Interviewer: What chemical problem does this site pose for a binder?

Designer: The target is an Asp23/Gls24 family envelope stress response protein from Clostridium sp. 'deep sea'. Its site mixes demands: a strand whose backbone can pair with a binder strand, a greasy patch of valine, isoleucine and methionine, and acidic and polar side chains close by. A binder must cover the grease without stranding polar groups. The structures here are computed, not measured, and so is every binding effect we discuss; real binding is unknown.

Interviewer: Here are the two chains, each numbered from its first residue.

Target sequence: MIVQNDLGNIVVSDEVIAQLSGNAAVESYGIVGMCSRSKLKDSIVELLGSDNISRGVEVHSQGDAVDIDLYVIVAYGIRVSEVAHNIMSKVKYIIESIVGIEVNSVNINVEGVRDK

Starting design, a 66-residue minibinder: MLEKIRIKKSKEKRPKMSISLDKDGRLVIKEYIGGLEIIYELQENDDKDKVFSIADDVWNDYLRKQ

The predicted pose of the binder on its target:
Amino acid sequence: MIVQNDLGNIVVSDEVIAQLSGNAAVESYGIVGMCSRSKLKDSIVELLGSDNISRGVEVHSQGDAVDIDLYVIVAYGIRVSEVAHNIMSKVKYIIESIVGIEVNSVNINVEGVRDK
Amino acid sequence: MLEKIRIKKSKEKRPKMSISLDKDGRLVIKEYIGGLEIIYELQENDDKDKVFSIADDVWNDYLRKQ
């Protein structure tokens, strides 16, 4: 993704967007951690280590904006409203304010439920 | 309110959920529980609080009974 300013073009990789989005999500209450769609092994969903958080995030260009897909494991008892409000707003805010790229959609995929 | 909730059969074996919100305020919640896909579709002007309450009850009541 290219962000233009008075000094020229700034190239922002999907990896940076994914890392920022993933870090925002795992800091949210009720999130146990991130998981990866590419590592679904026979009904077992594995938590990603701290060095692999971005692998739980897919970034898709949508014109001049992005669609951000997050794959998470949540705690028992989480409220849908808390996930929708807290995580989506935080991710959108960070990407739009820090990166300067419009967010077209945020999509949160809960792949599993854990005690912690 | 009822026309904003659809129920279909699902092959998902694990409890799963997705929540999507776009820049126009469109909200889609999908819950995959009990062999069903329950879909909640809301526009910006819809009363989201009532639908969230229903979705929360459905999700957590199912998990509590597991």
């Amino acid at each position: 993704m290219i962000v233009q300013n008075d000094l020229g073009n700034i190239v922002v990789s999907d990896e940076v967007i994914a890392q920022l989005s993933g870090n925002a999500a795992v800091e949210s209450y009720g999130i146990v951690g991130m998981c990866s769609r590419s590592k679904l092994k026979d009904s077992i969903v594995e938590l990603l280590g701290s060095d692999n958080i971005s692998r739980g995030v897919e970034v898709h260009s949508q014109g001049d904006a992005v669609d951000i897909d997050l794959y998470v494991i949540v705690a028992y008892g989480i409220r849908v409203s808390e996930v929708a409000h807290n995580i989506m707003s935080k991710v959108k805010y960070i990407i739009e304010s820090i990166v300067g790229i419009e967010v077209n959609s945020v999509n949160i995929n809960v792949e599993g439920v854990r005690d912690k | 309110m009822l026309e904003k909730i659809r129920i279909k059969k699902s092959k998902e074996k694990r409890p799963k959920m997705s929540i999507s919100l776009d820049k126009d305020g469109r909200l889609v919640i999908k819950e995959y529980i009990g062999g069903l896909e329950i879909i909640y579709e809301l526009q910006e002007n819809d009363d989201k609080d009532k639908v969230f309450s229903i979705a929360d009850d459905v999700w957590n009541d199912y998990l509590r009974k597991q």

Interviewer: Should M17N+N60I go into the affinity-maturation round? M17 is on the binder's pairing strand, N60 on its helix.

Designer: No; the prediction is that it undermines binding badly. In the starting design, M17 packs against target V80 and V110 and pairs backbone to backbone with V110, while N60's side chain hydrogen-bonds to the backbone of target I78. The variant gives no trustworthy pose. Isoleucine can't make N60's hydrogen bond, and asparagine is a polar swap in a greasy spot, so either may be to blame. The starting design stays the reference.

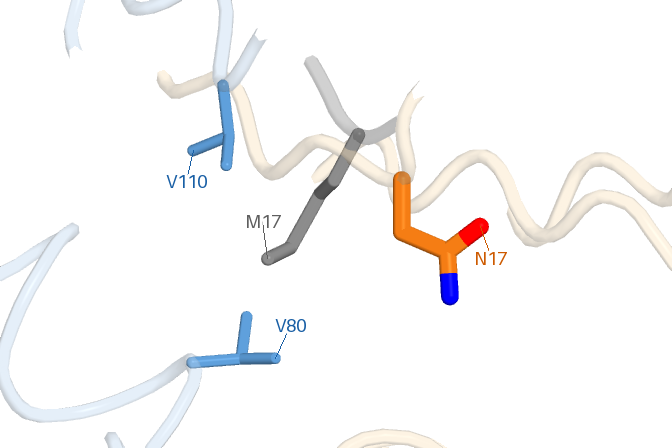
M17N in orange over the old M17 in gray, laid onto the earlier pose, with target V80 and V110 in blue. Throughout, dashed lines are the polar contacts of just the one model drawn; some don't hold up in repeat predictions, and the text doesn't count them.

Interviewer: Good or bad for binding: M17A+K65S, the second substitution being near the end of the helix?

Designer: Good, by prediction, and this variant becomes the best design so far. A17 keeps the backbone pairing and contact with target V110 but gives up V80. Nearby, binder L27 now reaches H85 and F52 reaches E82, though I19 loses V80 and V83. Perhaps the smaller side chain lets its neighbours settle differently. K65 has no steady target contact before or after, but the two changes came together, so the credit stays shared.

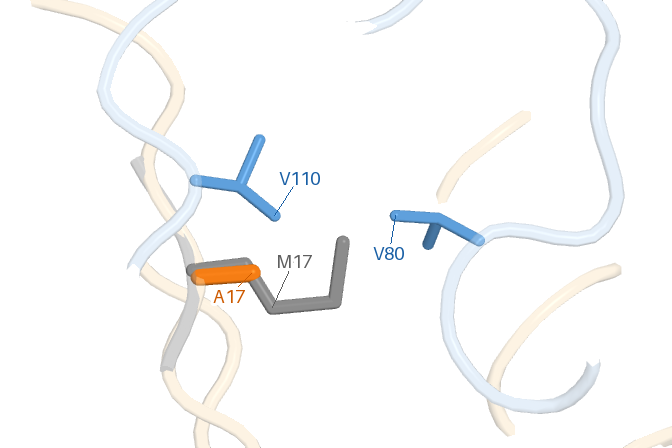
M17A beside target V80 and V110.

Interviewer: State whether K16P+A17V is favourable or unfavourable for binding. Both sit on the pairing strand.

Designer: Strongly unfavourable, the model predicts. K16 forms a salt bridge with target E111, and A17 pairs with V110. The variant has no reliable pose. Proline carries no charge to answer E111 and fits poorly in a paired strand, so it is a likely culprit, but A17V can't be cleared. The best design so far is unchanged.

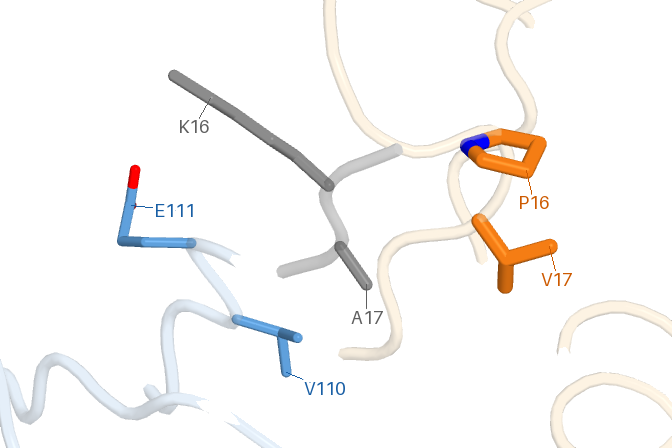
K16P+A17V laid onto the earlier pose, with target V110 and E111.

Interviewer: Would the K23Y variant outcompete the best design so far? K23 is in the loop just after that strand.

Designer: No, it would plausibly lose, and the predicted drop is large. K23 packs against target N104 and pairs with it through the backbone. With tyrosine, the model finds no dependable placement. My inference is that a bulky aromatic ring is a poor stand-in for a flexible, charged chain here. K23 stays.

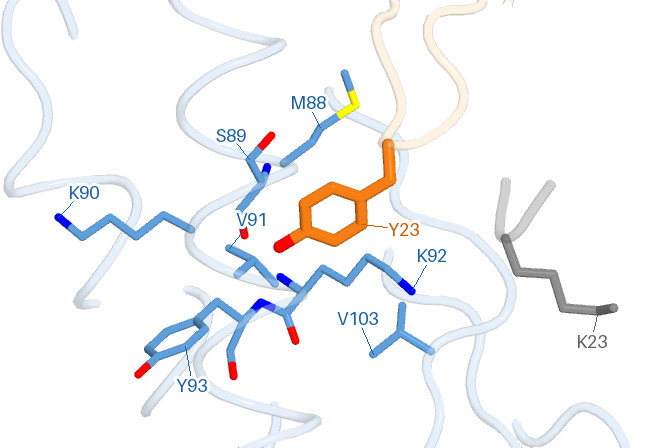
K23Y laid onto the earlier pose, with target M88, S89, K90, V91, K92, Y93 and V103.

Interviewer: Suppose the best design so far acquires D56E, on the helix. Which direction would binding move?

Designer: Downward, most likely, and a long way in the prediction. D56 hydrogen-bonds to the backbone of target V80, S81 and E82 and to the side chain of S81, despite sitting near E82's like charge. Glutamate keeps the charge but is longer, and the pose is lost. The spot may simply be fitted to the shorter acid. D56 is retained.

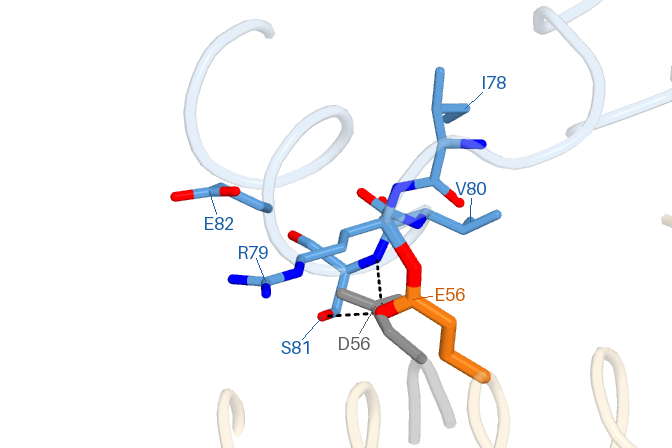
D56E beside target I78, R79, V80, S81 and E82.

Interviewer: Tell me whether the D56F variant gains or loses affinity for the target.

Designer: It loses affinity, with another large predicted fall and no credible pose. Phenylalanine removes the like charge near target E82, but it also can't make any of the aspartate's hydrogen bonds. Losing those probably costs more than removing the repulsion returns. Aspartate remains in the best design so far.

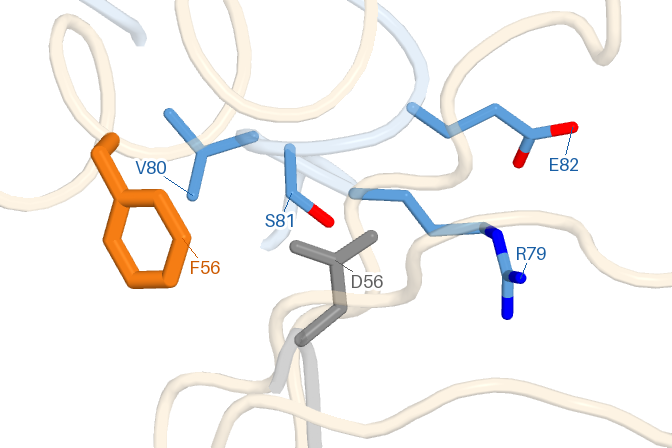
D56F laid onto the earlier pose, with target R79, V80, S81 and E82.

Interviewer: Should I19T+L27N go into the next round? These lie on two neighbouring binder strands.

Designer: No; it is predicted to undermine binding severely. I19 packs against target A84 and M88 and pairs with I108 through its backbone; L27 packs against H85. The variant yields no usable pose. Both substitutions trade greasy side chains for polar ones, which likely weakens the packing, though the pair doesn't show which matters more. Neither is kept.

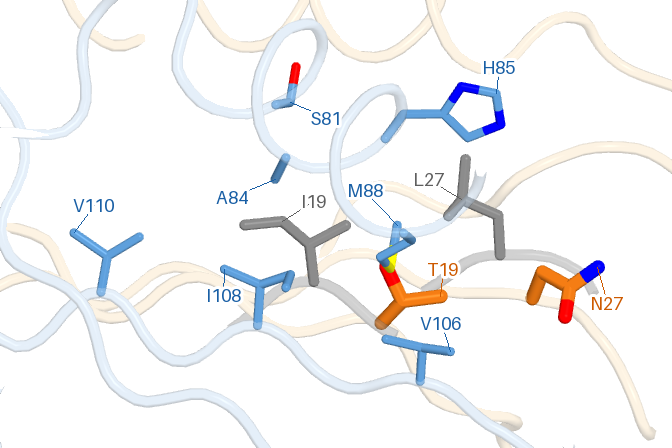
I19T+L27N laid onto the earlier pose, with target S81, A84, H85, M88, V106, I108 and V110.

Interviewer: Good or bad for binding: F52R, on the helix?

Designer: Bad, and heavily so in the prediction. F52 lies against target S81, E82 and H85. Arginine might have found an attraction to E82, yet no confident placement emerges. I'd infer that the aromatic packing is worth more here than a new positive charge. F52 stays.

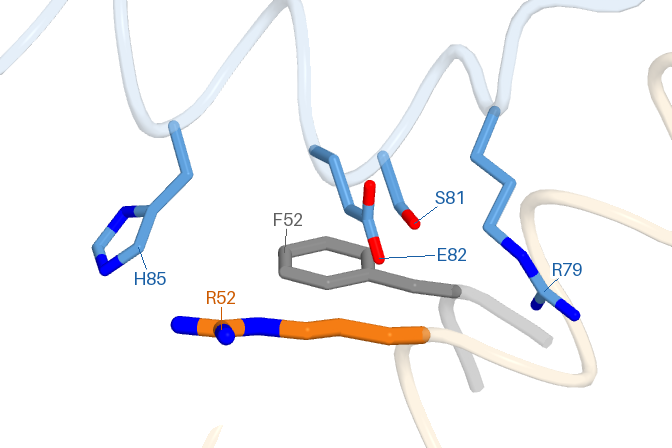
F52R beside target R79, S81, E82 and H85.

Interviewer: State whether A17M+L63M is favourable or unfavourable. One is on the strand, the other near the end of the helix.

Designer: Unfavourable, a plain predicted loss rather than a collapse. M17 regains target V80 and keeps V110, while residue 63 touches Y76 and V113 either way. Meanwhile binder L27 loses H85 and F52 loses E82. So the extra methionine contact doesn't pay overall, perhaps because its bulk disturbs those neighbours, although L63M may contribute. A17 and L63 are kept.

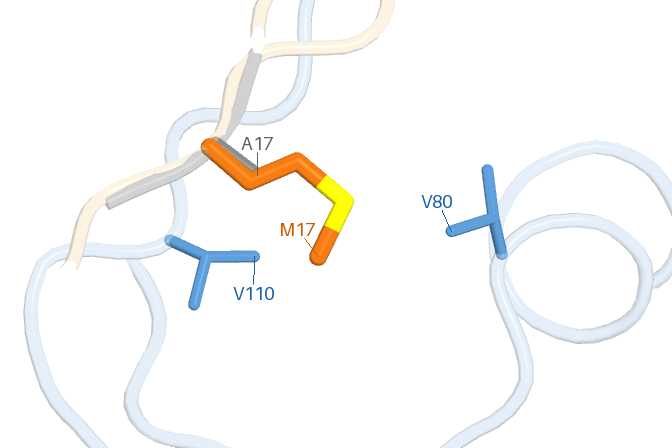
A17M beside target V80 and V110.

Interviewer: Would the F52Y+D56W variant outcompete the best design so far?

Designer: No, it would plausibly lose by a wide margin, with no pose to rely on. Tryptophan can't replace the acid's set of hydrogen bonds, and D56 has already tolerated neither glutamate nor phenylalanine, so D56W could explain the predicted loss by itself. That leaves F52Y unjudged. Both original residues stay.

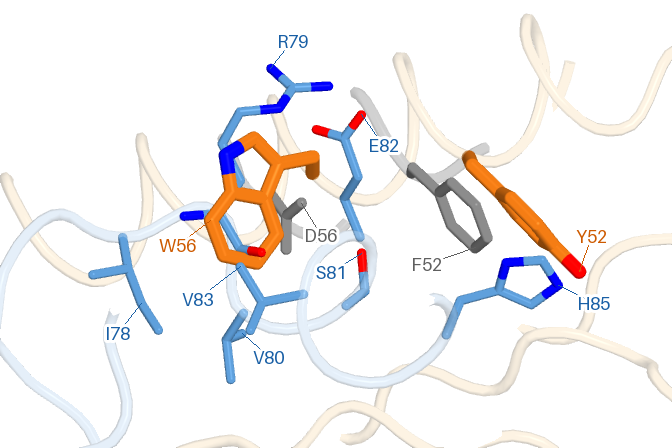
F52Y+D56W laid onto the earlier pose, with target I78, R79, V80, S81, E82, V83 and H85.

Interviewer: Suppose the best design so far acquires R14K+S20V. R14 is in the loop before the pairing strand, S20 on the strand. Which way does binding move?

Designer: Downward, most likely, and sharply. R14 packs on target S43, and S20 on N107. The model loses its confident pose. R14K preserves the charge, whereas S20V puts a greasy side chain against a polar asparagine, so I'd suspect S20V first, without proof from this pair. Neither goes forward.

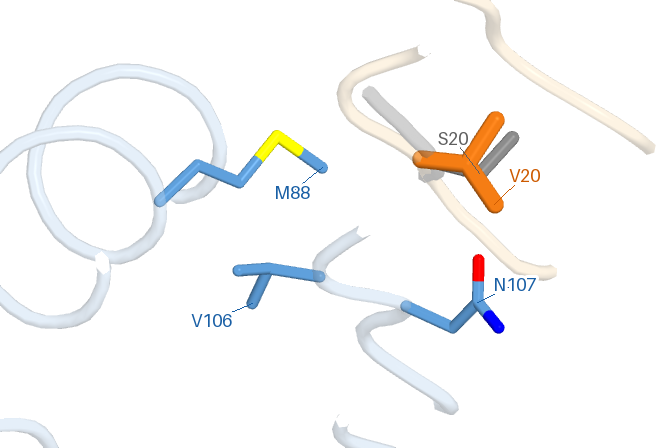
S20V beside target M88, V106 and N107.

Interviewer: Tell me whether the K23T variant gains or loses affinity.

Designer: It loses affinity, by a large predicted margin. This time there is a pose to read, and it has shifted: residue 23 pairs with target V106 instead of N104, I19 pairs with V110 instead of I108, and K16's salt bridge with E111 disappears. Threonine is short and uncharged, so it may not hold the loop as lysine does. K23 stays.

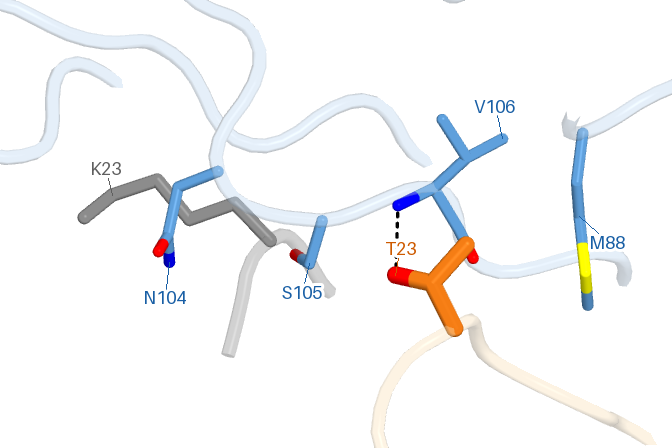
K23T in its new pose, with the old binder laid onto it and target M88, N104, S105 and V106.

Interviewer: Should I19F go into the affinity-maturation round?

Designer: Yes; it is predicted to boost binding, and it becomes the best design so far. I19 packs on target A84 and M88. F19 covers those plus V80, S81, I108 and V110, and keeps the backbone pairing with I108. A few contacts elsewhere drop away, including K16's packing on E111. The larger, greasy ring probably fills this patch better.

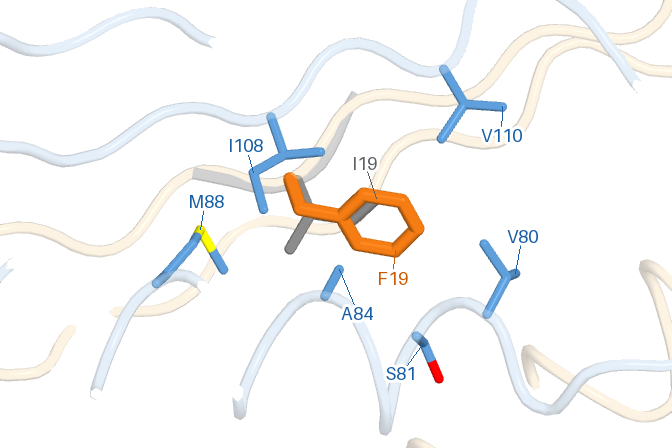
I19F beside target V80, S81, A84, M88, I108 and V110.

Interviewer: Good or bad for binding: R14K+S18Q?

Designer: Neither good nor bad; the prediction is about level. K14 keeps the side-chain hydrogen bond to the backbone of target S43, losing only some packing. S18 has little contact to begin with, and Q18 adds a hydrogen bond to N109. Keeping the positive charge at 14 may be what matters there. With no gain, the best design so far stands.

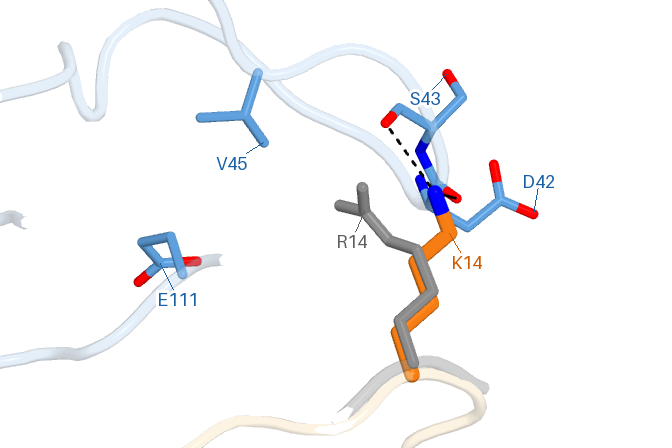
R14K beside target D42, S43, V45 and E111.

Interviewer: State whether F19M is favourable or unfavourable for binding.

Designer: Unfavourable, by a large predicted margin. M19 still packs on target V80, S81, A84 and M88 and keeps the backbone pairing, but loses its packing on I108 and V110. Methionine is greasy too, so the missing aromatic ring is a reasonable suspect. The lost contacts alone hardly account for so big a drop. F19 stays.

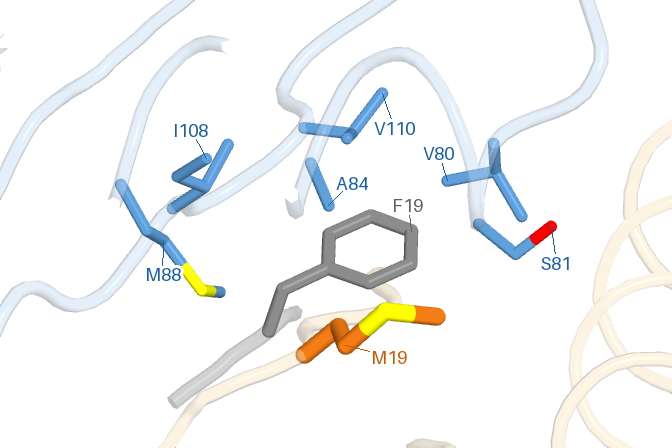
F19M beside target V80, S81, A84, M88, I108 and V110.

Interviewer: Would the K23R variant outcompete the best design so far?

Designer: Plausibly not; the two look evenly matched in the prediction. R23 retains the backbone pairing with target N104 and adds a salt bridge with E102 and a hydrogen bond to N104. Those extras bring no visible benefit, and the contacts don't say why. Another long, positive side chain is evidently tolerated, but K23 is kept.

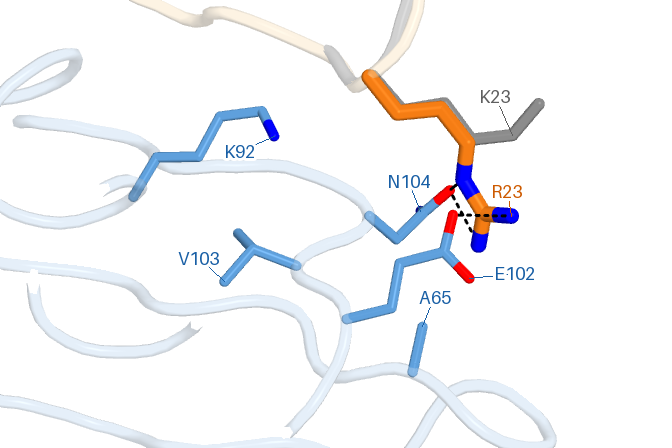
K23R beside target A65, K92, E102, V103 and N104.

Interviewer: Last one: if the best design so far acquires F19A, where does binding go?

Designer: Downward, most likely, and far. A19 keeps the backbone pairing with target I108 but packs only on M88. Alanine is too small to cover the greasy patch, which fits the predicted loss. F19 remains.

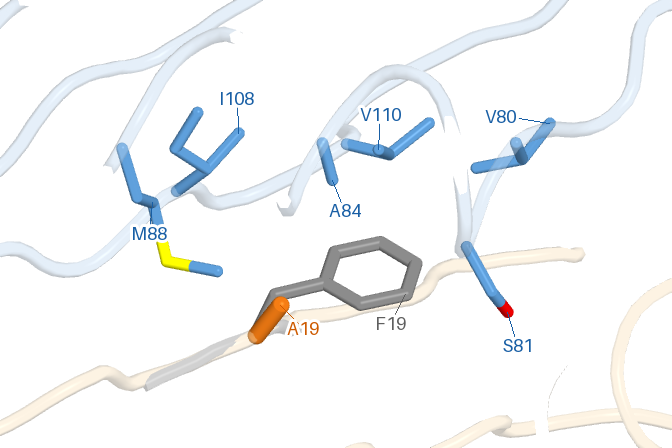
F19A beside target V80, S81, A84, M88, I108 and V110.

Interviewer: So which design stands at the end?

Designer: The starting design plus M17A+K65S and I19F. It is predicted to bind far better than the start, with a confident modelled interface.

Final design: MLEKIRIKKSKEKRPKASFSLDKDGRLVIKEYIGGLEIIYELQENDDKDKVFSIADDVWNDYLRSQ

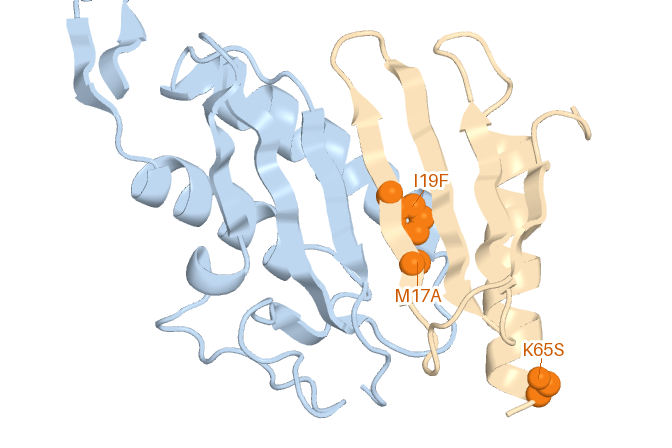
The whole final complex, with the target in pale blue, the binder in pale orange and the changed side chains as orange spheres.

Interviewer: What does this target want from a binder?

Designer: The predictions favor a paired strand with a large aromatic at its centre. At 19, phenylalanine does better than isoleucine, methionine or alanine against the patch around V80, A84, M88, I108 and V110. Next door, 17 seems to prefer small alanine to methionine, though each comparison carried a second substitution.

On the helix, keep aspartate at 56: glutamate and phenylalanine each fail there alone. Keep an aromatic at 52, where arginine fails and tyrosine remains unresolved. N60's hydrogen bond to the backbone of I78 looks worth holding, though its only test was a paired one.

Around the edges, long positive side chains suit the site. Lysine or arginine serves at 23, where tyrosine and threonine fail, and probably at 14. Lysine at 16 can answer E111.

Avoid polar swaps on the greasy face, and be wary of proline at 16 and valine at 20, both suspects from paired tests. And don't just count contacts: methionine at 17 and arginine at 23 both add some, with no predicted gain.